Researcher: The target is polyphosphate kinase from Limimaricola hongkongensis: MIMRALLSSLVFSVACAGAAVRAHPHVFVDAGFELLFDAKGQLSAVRIDWAYDEFYSLMLIEENGLDNDGDGTPEQAALDAYAGHDVDWAAGFPGDFDLEQGGEAVVLDGPVMHRARFEQGRVVTSHVRPLAAPLDMTDGAVIARAYDPSYFVAYDVPVAPAISGRTGCTLDREAVDYGAAEAEYADRLAAIDATSDPFEQVDLPDIGVMFADRFVLTCAPFS

The starting nanobody, numbered sequentially, is: QVQLQQSGGGLVQAGGSLRLSCAASGRTSSRYPMGWFRQAPGKEREFVGGIGRYGSSTTYADSVRGRFTISRDDAKATVYLQMNSLKPEDTAVYYCATTMWSMVPEDEEEYLIWGQGTQVTVSS

Folding the sequences together gives this model.
Amino acid sequence: MIMRALLSSLVFSVACAGAAVRAHPHVFVDAGFELLFDAKGQLSAVRIDWAYDEFYSLMLIEENGLDNDGDGTPEQAALDAYAGHDVDWAAGFPGDFDLEQGGEAVVLDGPVMHRARFEQGRVVTSHVRPLAAPLDMTDGAVIARAYDPSYFVAYDVPVAPAISGRTGCTLDREAVDYGAAEAEYADRLAAIDATSDPFEQVDLPDIGVMFADRFVLTCAPFS
Amino acid sequence: QVQLQQSGGGLVQAGGSLRLSCAASGRTSSRYPMGWFRQAPGKEREFVGGIGRYGSSTTYADSVRGRFTISRDDAKATVYLQMNSLKPEDTAVYYCATTMWSMVPEDEEEYLIWGQGTQVTVSS
């Protein structure tokens, strides 16, 4: 689970009962991923990187004691110990990344190979998700998406994802209309403000997917 | 270590136009929602308008709606305030700021990093 409660405690000064909660604090993450093929030419794993925004990175550093000498740069030993703890995988965090082939969800195994680093003001974590069973690309295109269904974390994929372990594949980005998605999110938030119940939590389960580009992986026959 | 560098202010006659710029430096995401505020002499700082993460959601104070336009160029990490049909009451120091909120808030207390301010003076 992303630490949404910590954002609330760090970002907000408690004012008088404000009905101005039209939005919620975000975590902004630049995601990267690499599609990993095995020697048989099958898709077998994905490596995922999360570069947290600068404000959330400061919170992670403070809450987890990552900068023990206080020089503004977390120690690599502390980052190594922190790796894999940016989300609560043991509590069933789903991964904010999905694959599908032929309209069917692809099962990803639990993460391995956790790493963490500090890069230009941002905490960057990485992990590898093995596929539960390798995918044969002759069975159709694979679609990848990085998103949080609740849109508490706003993911972007600023760099073209990588492919490793074979040739003959292409990865095409089908970008969403971000402006239309942003407008729809604003409309749904305005509908929340139309209620007079400050304690009513509105479930927006399909918001995050509206911001998720589709990355379409296709491969020529493996030889 | 996000920093916002403002430019584009100055003196203009009533009815004229100015464009303010707010450029983010450092390695911050240029995709933060952004707001513009202004403070006239002897008055409280007030919300002017703001722009969402992707540039399509804009909000404006009633006093500037139809005259001011906010846009963003993510390749340059820059947000613009285009001010047209300027009036003497638009005279103020203008500030840009970033927020972590999913949509642009109007309350200045929800903004984390502020630009240094740009003077705009509209003469009659």

Modeller: All structures and outcomes here come from computed predictions, not measurements.

Researcher: Does the variant with glycine in place of the binder's Ser56 and isoleucine in place of Ser102 show enhanced predicted affinity over the starting design?

Modeller: Yes, enhanced, so it becomes the incumbent. In CDR3, Ser102 hydrogen-bonds to the target's His24 and Tyr185. Ile102 gives that up, stays against His26, and reaches Leu189, Ile192 and Asp193, bonding to the last through its backbone. In CDR2, Gly56 loses serine's contacts with the target's Gly179 but keeps a backbone hydrogen bond to Glu182, and the binder's Gly55 adds another. Covering a greasy patch plausibly helps, though the two replacements share the credit.

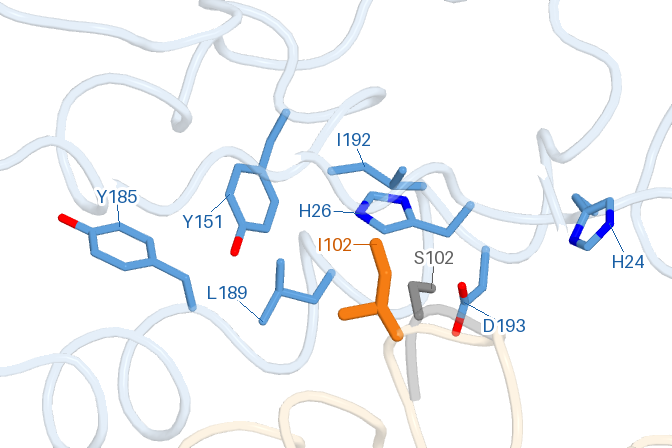
Isoleucine in place of Ser102 near the target's His26, Leu189 and Ile192, with the old side chain gray, the new orange and target residues blue. Here and below, any dashes link polar atoms that lie close in one sampled model; the text goes by what most predictions agree on, which may be fewer bonds.

Researcher: Tell me whether arginine in place of Gly56 and threonine in place of Ile102 leave predicted binding better or worse than the incumbent's.

Modeller: Much worse, with no reliable docking arrangement. Arginine may crowd the turn that bonds to the target's Glu182, while threonine offers less nonpolar surface to Leu189 and Ile192. Either could be responsible.

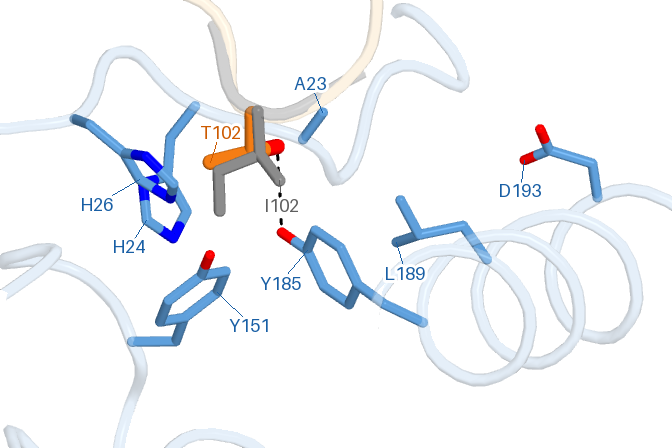
Threonine in place of Ile102, with the target's His26, Leu189 and Asp193.

Researcher: Determine whether predicted binding rises with glutamine in place of Tyr54 and glycine in place of Ser57.

Modeller: No, it falls sharply, and the nanobody has no convincing placement. Tyr54 in CDR2 hydrogen-bonds to the target's Asp156 and lies against Tyr178, Glu182 and Phe211, while Ser57 also holds Glu182. Glutamine probably cannot stand in for the ring, and glycine may make the loop too flexible.

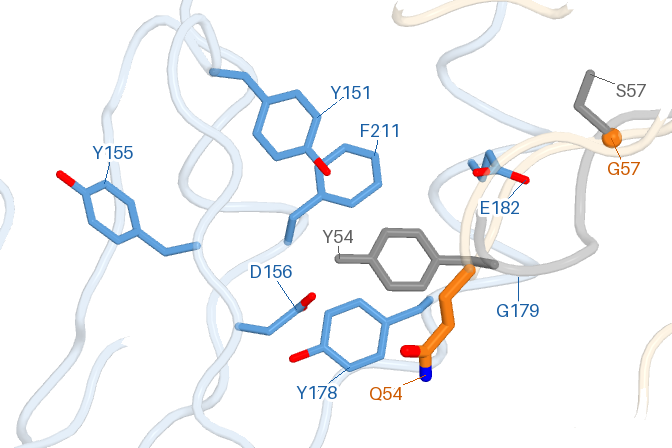
Glutamine in place of Tyr54 and glycine in place of Ser57, overlaid on the incumbent's pose near the target's Asp156, Tyr178 and Glu182.

Researcher: With aspartate in place of Tyr54 alone, is modelled binding tightened or loosened?

Modeller: Greatly loosened, by the look of it, and no dependable pose emerges. This time the loss belongs to one position. Aspartate removes the ring and would bring a negative charge near the target's Asp156 and Glu182, both likely costs.

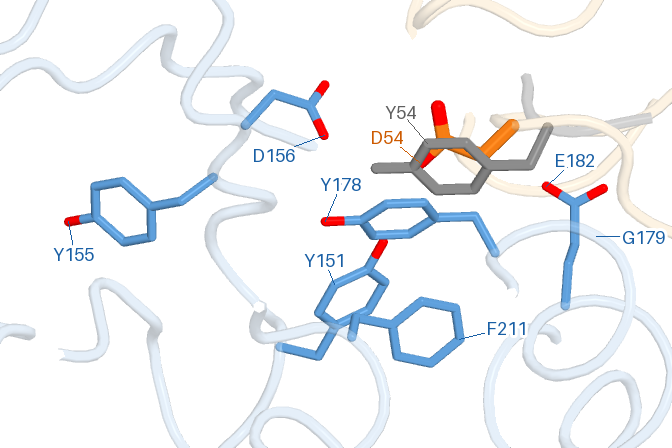
Aspartate in place of Tyr54, overlaid on the incumbent's pose among the target's Asp156, Glu182 and Phe211.

Researcher: Does tryptophan in place of Pro33, with serine in place of Ile102, enhance predicted affinity?

Modeller: No, it is greatly diminished, and the complex is uncertain. Pro33 in CDR1 rests on the target's Phe28, where tryptophan may be too large. Serine gives up isoleucine's nonpolar contacts, but the starting design docks with serine there, so that alone may not explain the collapse.

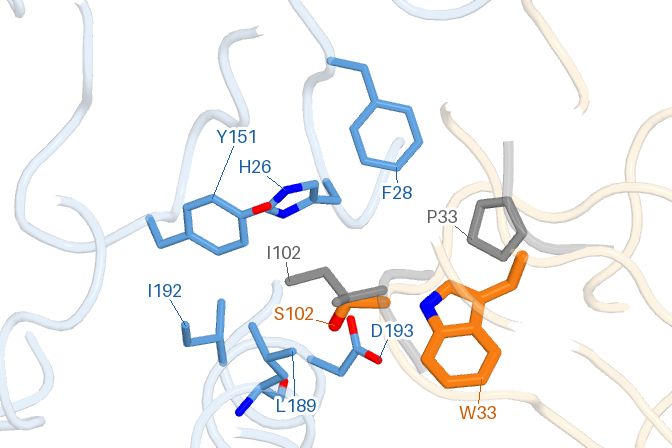
Serine in place of Ile102 and tryptophan in place of Pro33, overlaid on the incumbent's pose beside the target's Phe28 and Leu189.

Researcher: Do leucine in place of Pro33 and lysine in place of Ser57 leave predicted binding better or worse?

Modeller: Far worse, again without a trustworthy pose. Lysine might seem a natural partner for the target's Glu182, but Ser57 bonds to that residue through its backbone, which needs no charge. Losing proline may also reshape CDR1 over the target's Phe28. Neither effect is isolated.

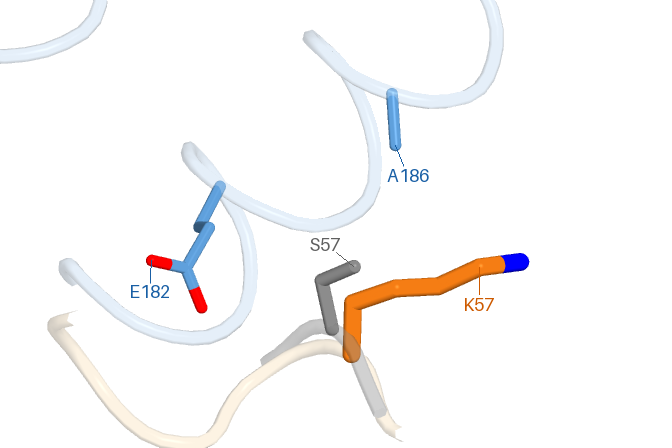
Lysine in place of Ser57, beside the target's Glu182 and Ala186.

Researcher: Determine whether modelled binding rises with tyrosine in place of Arg27 and phenylalanine in place of Arg53.

Modeller: No, it drops steeply, and the nanobody docks differently. Arg53 in CDR2 lies on the target's Phe28, forms a salt bridge with Asp156 and bonds to Glu182 through its backbone, whereas Phe53 only grazes His26. Arg27 in CDR1 merely brushes the target's Glu54, and Tyr27 settles on Phe55. Losing Arg53 looks the likelier cause, since it has more to lose.

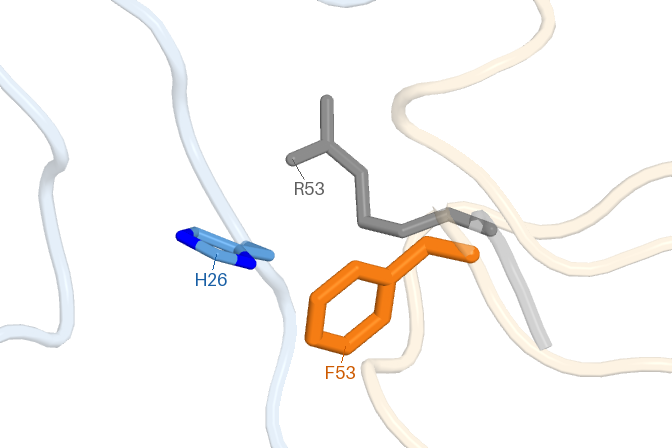
Phenylalanine in place of Arg53 near the target's His26, with the earlier binder overlaid on the variant's pose.

Researcher: With serine in place of Arg53 and lysine in place of Gly56, is predicted binding tightened or loosened?

Modeller: Much loosened, it appears, with no settled arrangement. Serine cannot make a salt bridge to the target's Asp156, and a positive charge at binder position 56 does not compensate. Lysine may crowd the turn, as suspected for arginine, though neither appears alone.

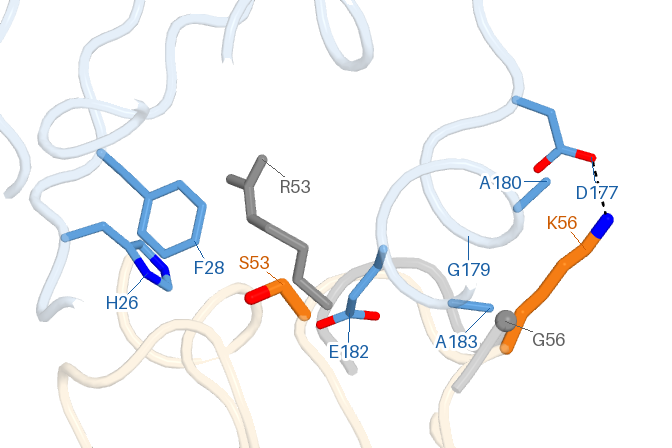
Serine in place of Arg53 and lysine in place of Gly56, with the target's Phe28, Gly179 and Glu182.

Researcher: Is predicted affinity enhanced by isoleucine in place of Arg31 and phenylalanine in place of Tyr32?

Modeller: No, it is heavily diminished, and the pose shifts. These CDR1 replacements both remove polar links. Arg31 pairs with the target's Asp156, while Ile31 finds no lasting contact. Phe32 still meets Phe28, Asp53 and Phe55 but loses the hydrogen bond to Glu54. The binder's Met100 also leaves both phenylalanines. The polar links may help hold the nanobody in register.

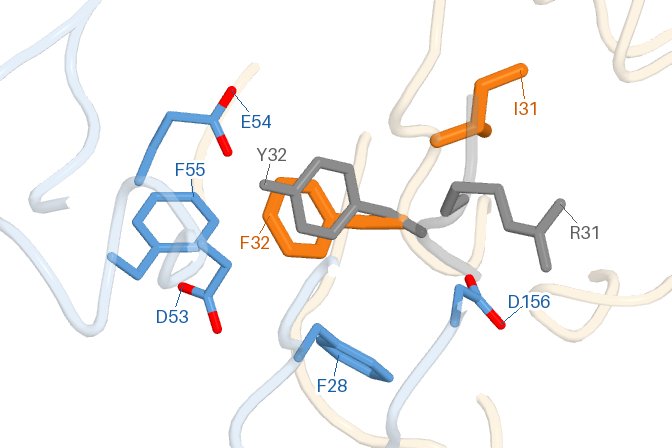
Phenylalanine in place of Tyr32 and isoleucine in place of Arg31, near the target's Phe28, Glu54 and Asp156.

Researcher: Tell me whether phenylalanine in place of Met100 and glycine in place of Leu112 make predicted binding better or worse.

Modeller: Neither; it looks about equal, and the incumbent stays. In CDR3, Phe100 keeps methionine's contacts with the target's Phe28 and Phe55, and adds Asp53 and a backbone hydrogen bond with His26. Gly112 loses leucine's hold on Phe55, as do the binder's Tyr32 and Ile113. Gains and losses may cancel.

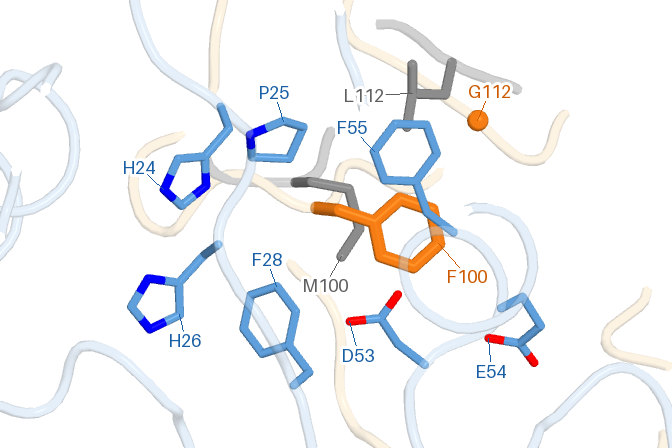
Phenylalanine in place of Met100 and glycine in place of Leu112, around the target's His26, Phe28 and Phe55.

Researcher: Does predicted binding rise with isoleucine in place of Ser57?

Modeller: Yes, it rises, giving a new incumbent. Ile57 keeps serine's contacts with the target's Glu182, including the backbone bond, and extends to Ala186 on the same helix. Other contacts shuffle, with the binder's Tyr54 leaving Phe211. A branched nonpolar side chain seems to suit this helix face, offering packing that glycine lacks without lysine's charge.

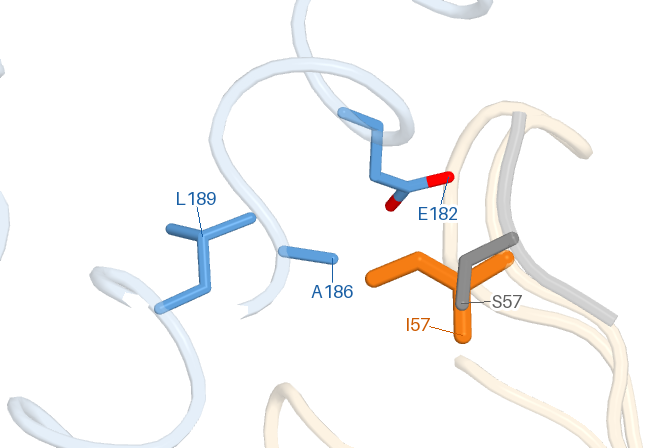
Isoleucine in place of Ser57, with the target's Glu182, Ala186 and Leu189.

Researcher: With lysine in place of Tyr32 and leucine in place of Ile102, is modelled binding tightened or loosened?

Modeller: Tightened, by the look of it, and both carry forward. Lys32 trades tyrosine's contact with the target's Phe55 and hydrogen bond to Glu54 for salt bridges to Asp53 and Glu54. Leu102 retains His26, Tyr151, Leu189 and the backbone bond to Asp193, and now touches Phe28 and Ile192. The binder's Tyr54 regains Phe211, though Ile57 loses its backbone bond. Either charge pairing or leucine's fit could explain the gain.

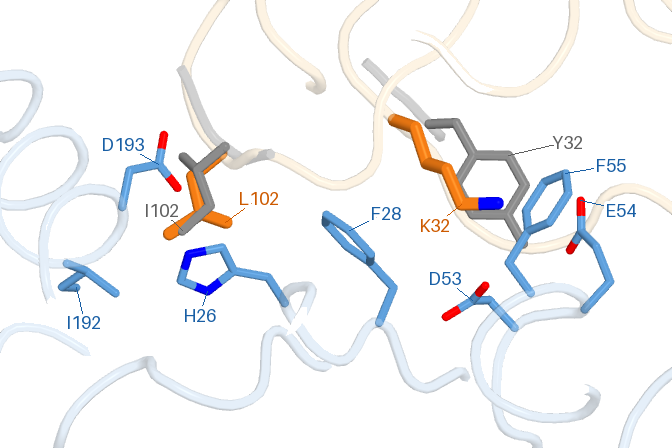
Leucine in place of Ile102 and lysine in place of Tyr32, with the target's Phe28, Asp53, Glu54 and Ile192.

Researcher: Does tyrosine in place of Lys32 enhance predicted affinity over the incumbent?

Modeller: No, it is comparable, so lysine stays. Tyrosine exchanges the salt bridges for hydrogen bonds to the target's Glu54 and packing on Phe55. The two seem equally serviceable, which suggests that Leu102 supplies most of the preceding gain.

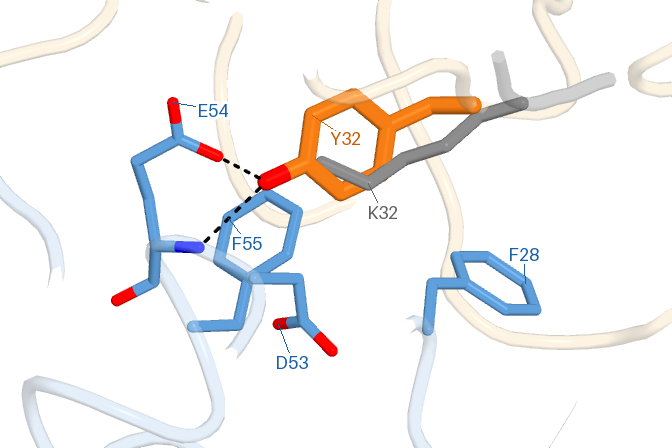
Tyrosine in place of Lys32, beside the target's Asp53, Glu54 and Phe55.

Researcher: Tell me whether tryptophan in place of Ser30 and valine in place of Tyr54 leave predicted binding better or worse.

Modeller: Much worse. Ser30 in CDR1 sits against the target's Asp53, whereas Trp30 just skims Glu54. Val54 still touches Tyr178 and Glu182 but loses Asp156 and Phe211. The binder's Lys32 loses its bridge to Asp53, and Arg27 gains bridges to Asp30 and Glu54 while approaching the target's like-charged Arg122. Tryptophan may contribute, but the result fits the earlier losses on replacing Tyr54.

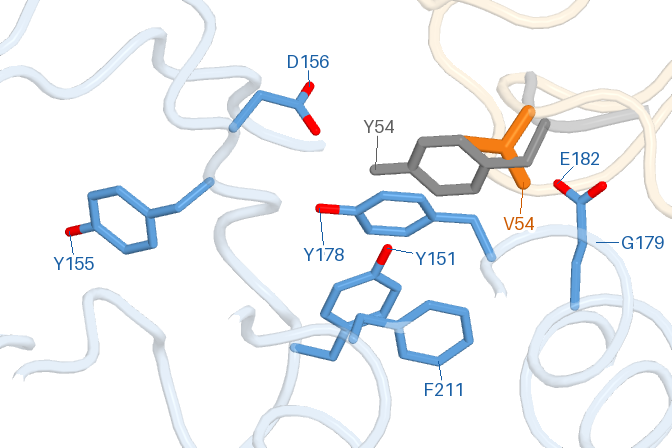
Valine in place of Tyr54, among the target's Asp156, Tyr178, Glu182 and Phe211.

Researcher: Which design comes out best overall?

Modeller: The one carrying Lys32, Gly56, Ile57 and Leu102, predicted to bind far better than the start, with a confidently modelled interface: QVQLQQSGGGLVQAGGSLRLSCAASGRTSSRKPMGWFRQAPGKEREFVGGIGRYGGITTYADSVRGRFTISRDDAKATVYLQMNSLKPEDTAVYYCATTMWLMVPEDEEEYLIWGQGTQVTVSS

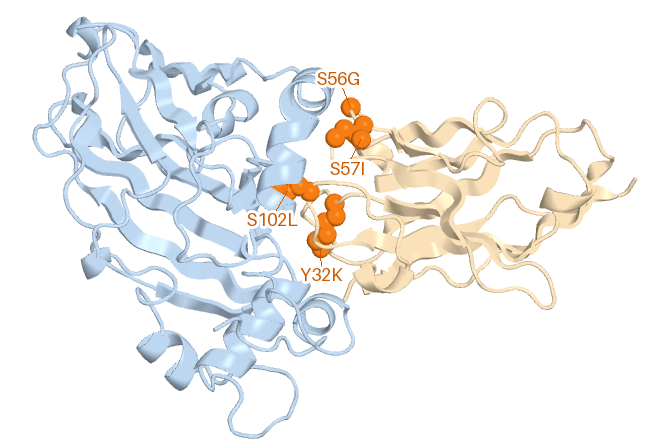
The final complex, with the target pale blue, the binder pale orange and side chains that differ from the start as orange spheres.

Researcher: What does this target want from a binder?

Modeller: The predictions favor polar anchors on its acidic residues with nonpolar packing alongside. The binder's Arg31, Arg53 and Tyr54 converge on the target's Asp156, with the tyrosine ring also covering Tyr178 and Phe211. Lysine or tyrosine at binder position 32 serves the target's Asp53 and Glu54. A compact CDR2 turn, with glycine at 56, offers its backbone to Glu182, and isoleucine at 57 reaches Ala186. In CDR3, leucine at 102 suits the patch around the target's Leu189 and Ile192, while a large nonpolar residue at 100 covers Phe28 and Phe55.

The clearest thing to avoid is replacing Tyr54, particularly with an acid. The predictions also disfavor variants that remove Arg31, Arg53 or Pro33, put long basic side chains at 56 or 57, or put small polar ones at 102, although that evidence all comes from paired replacements.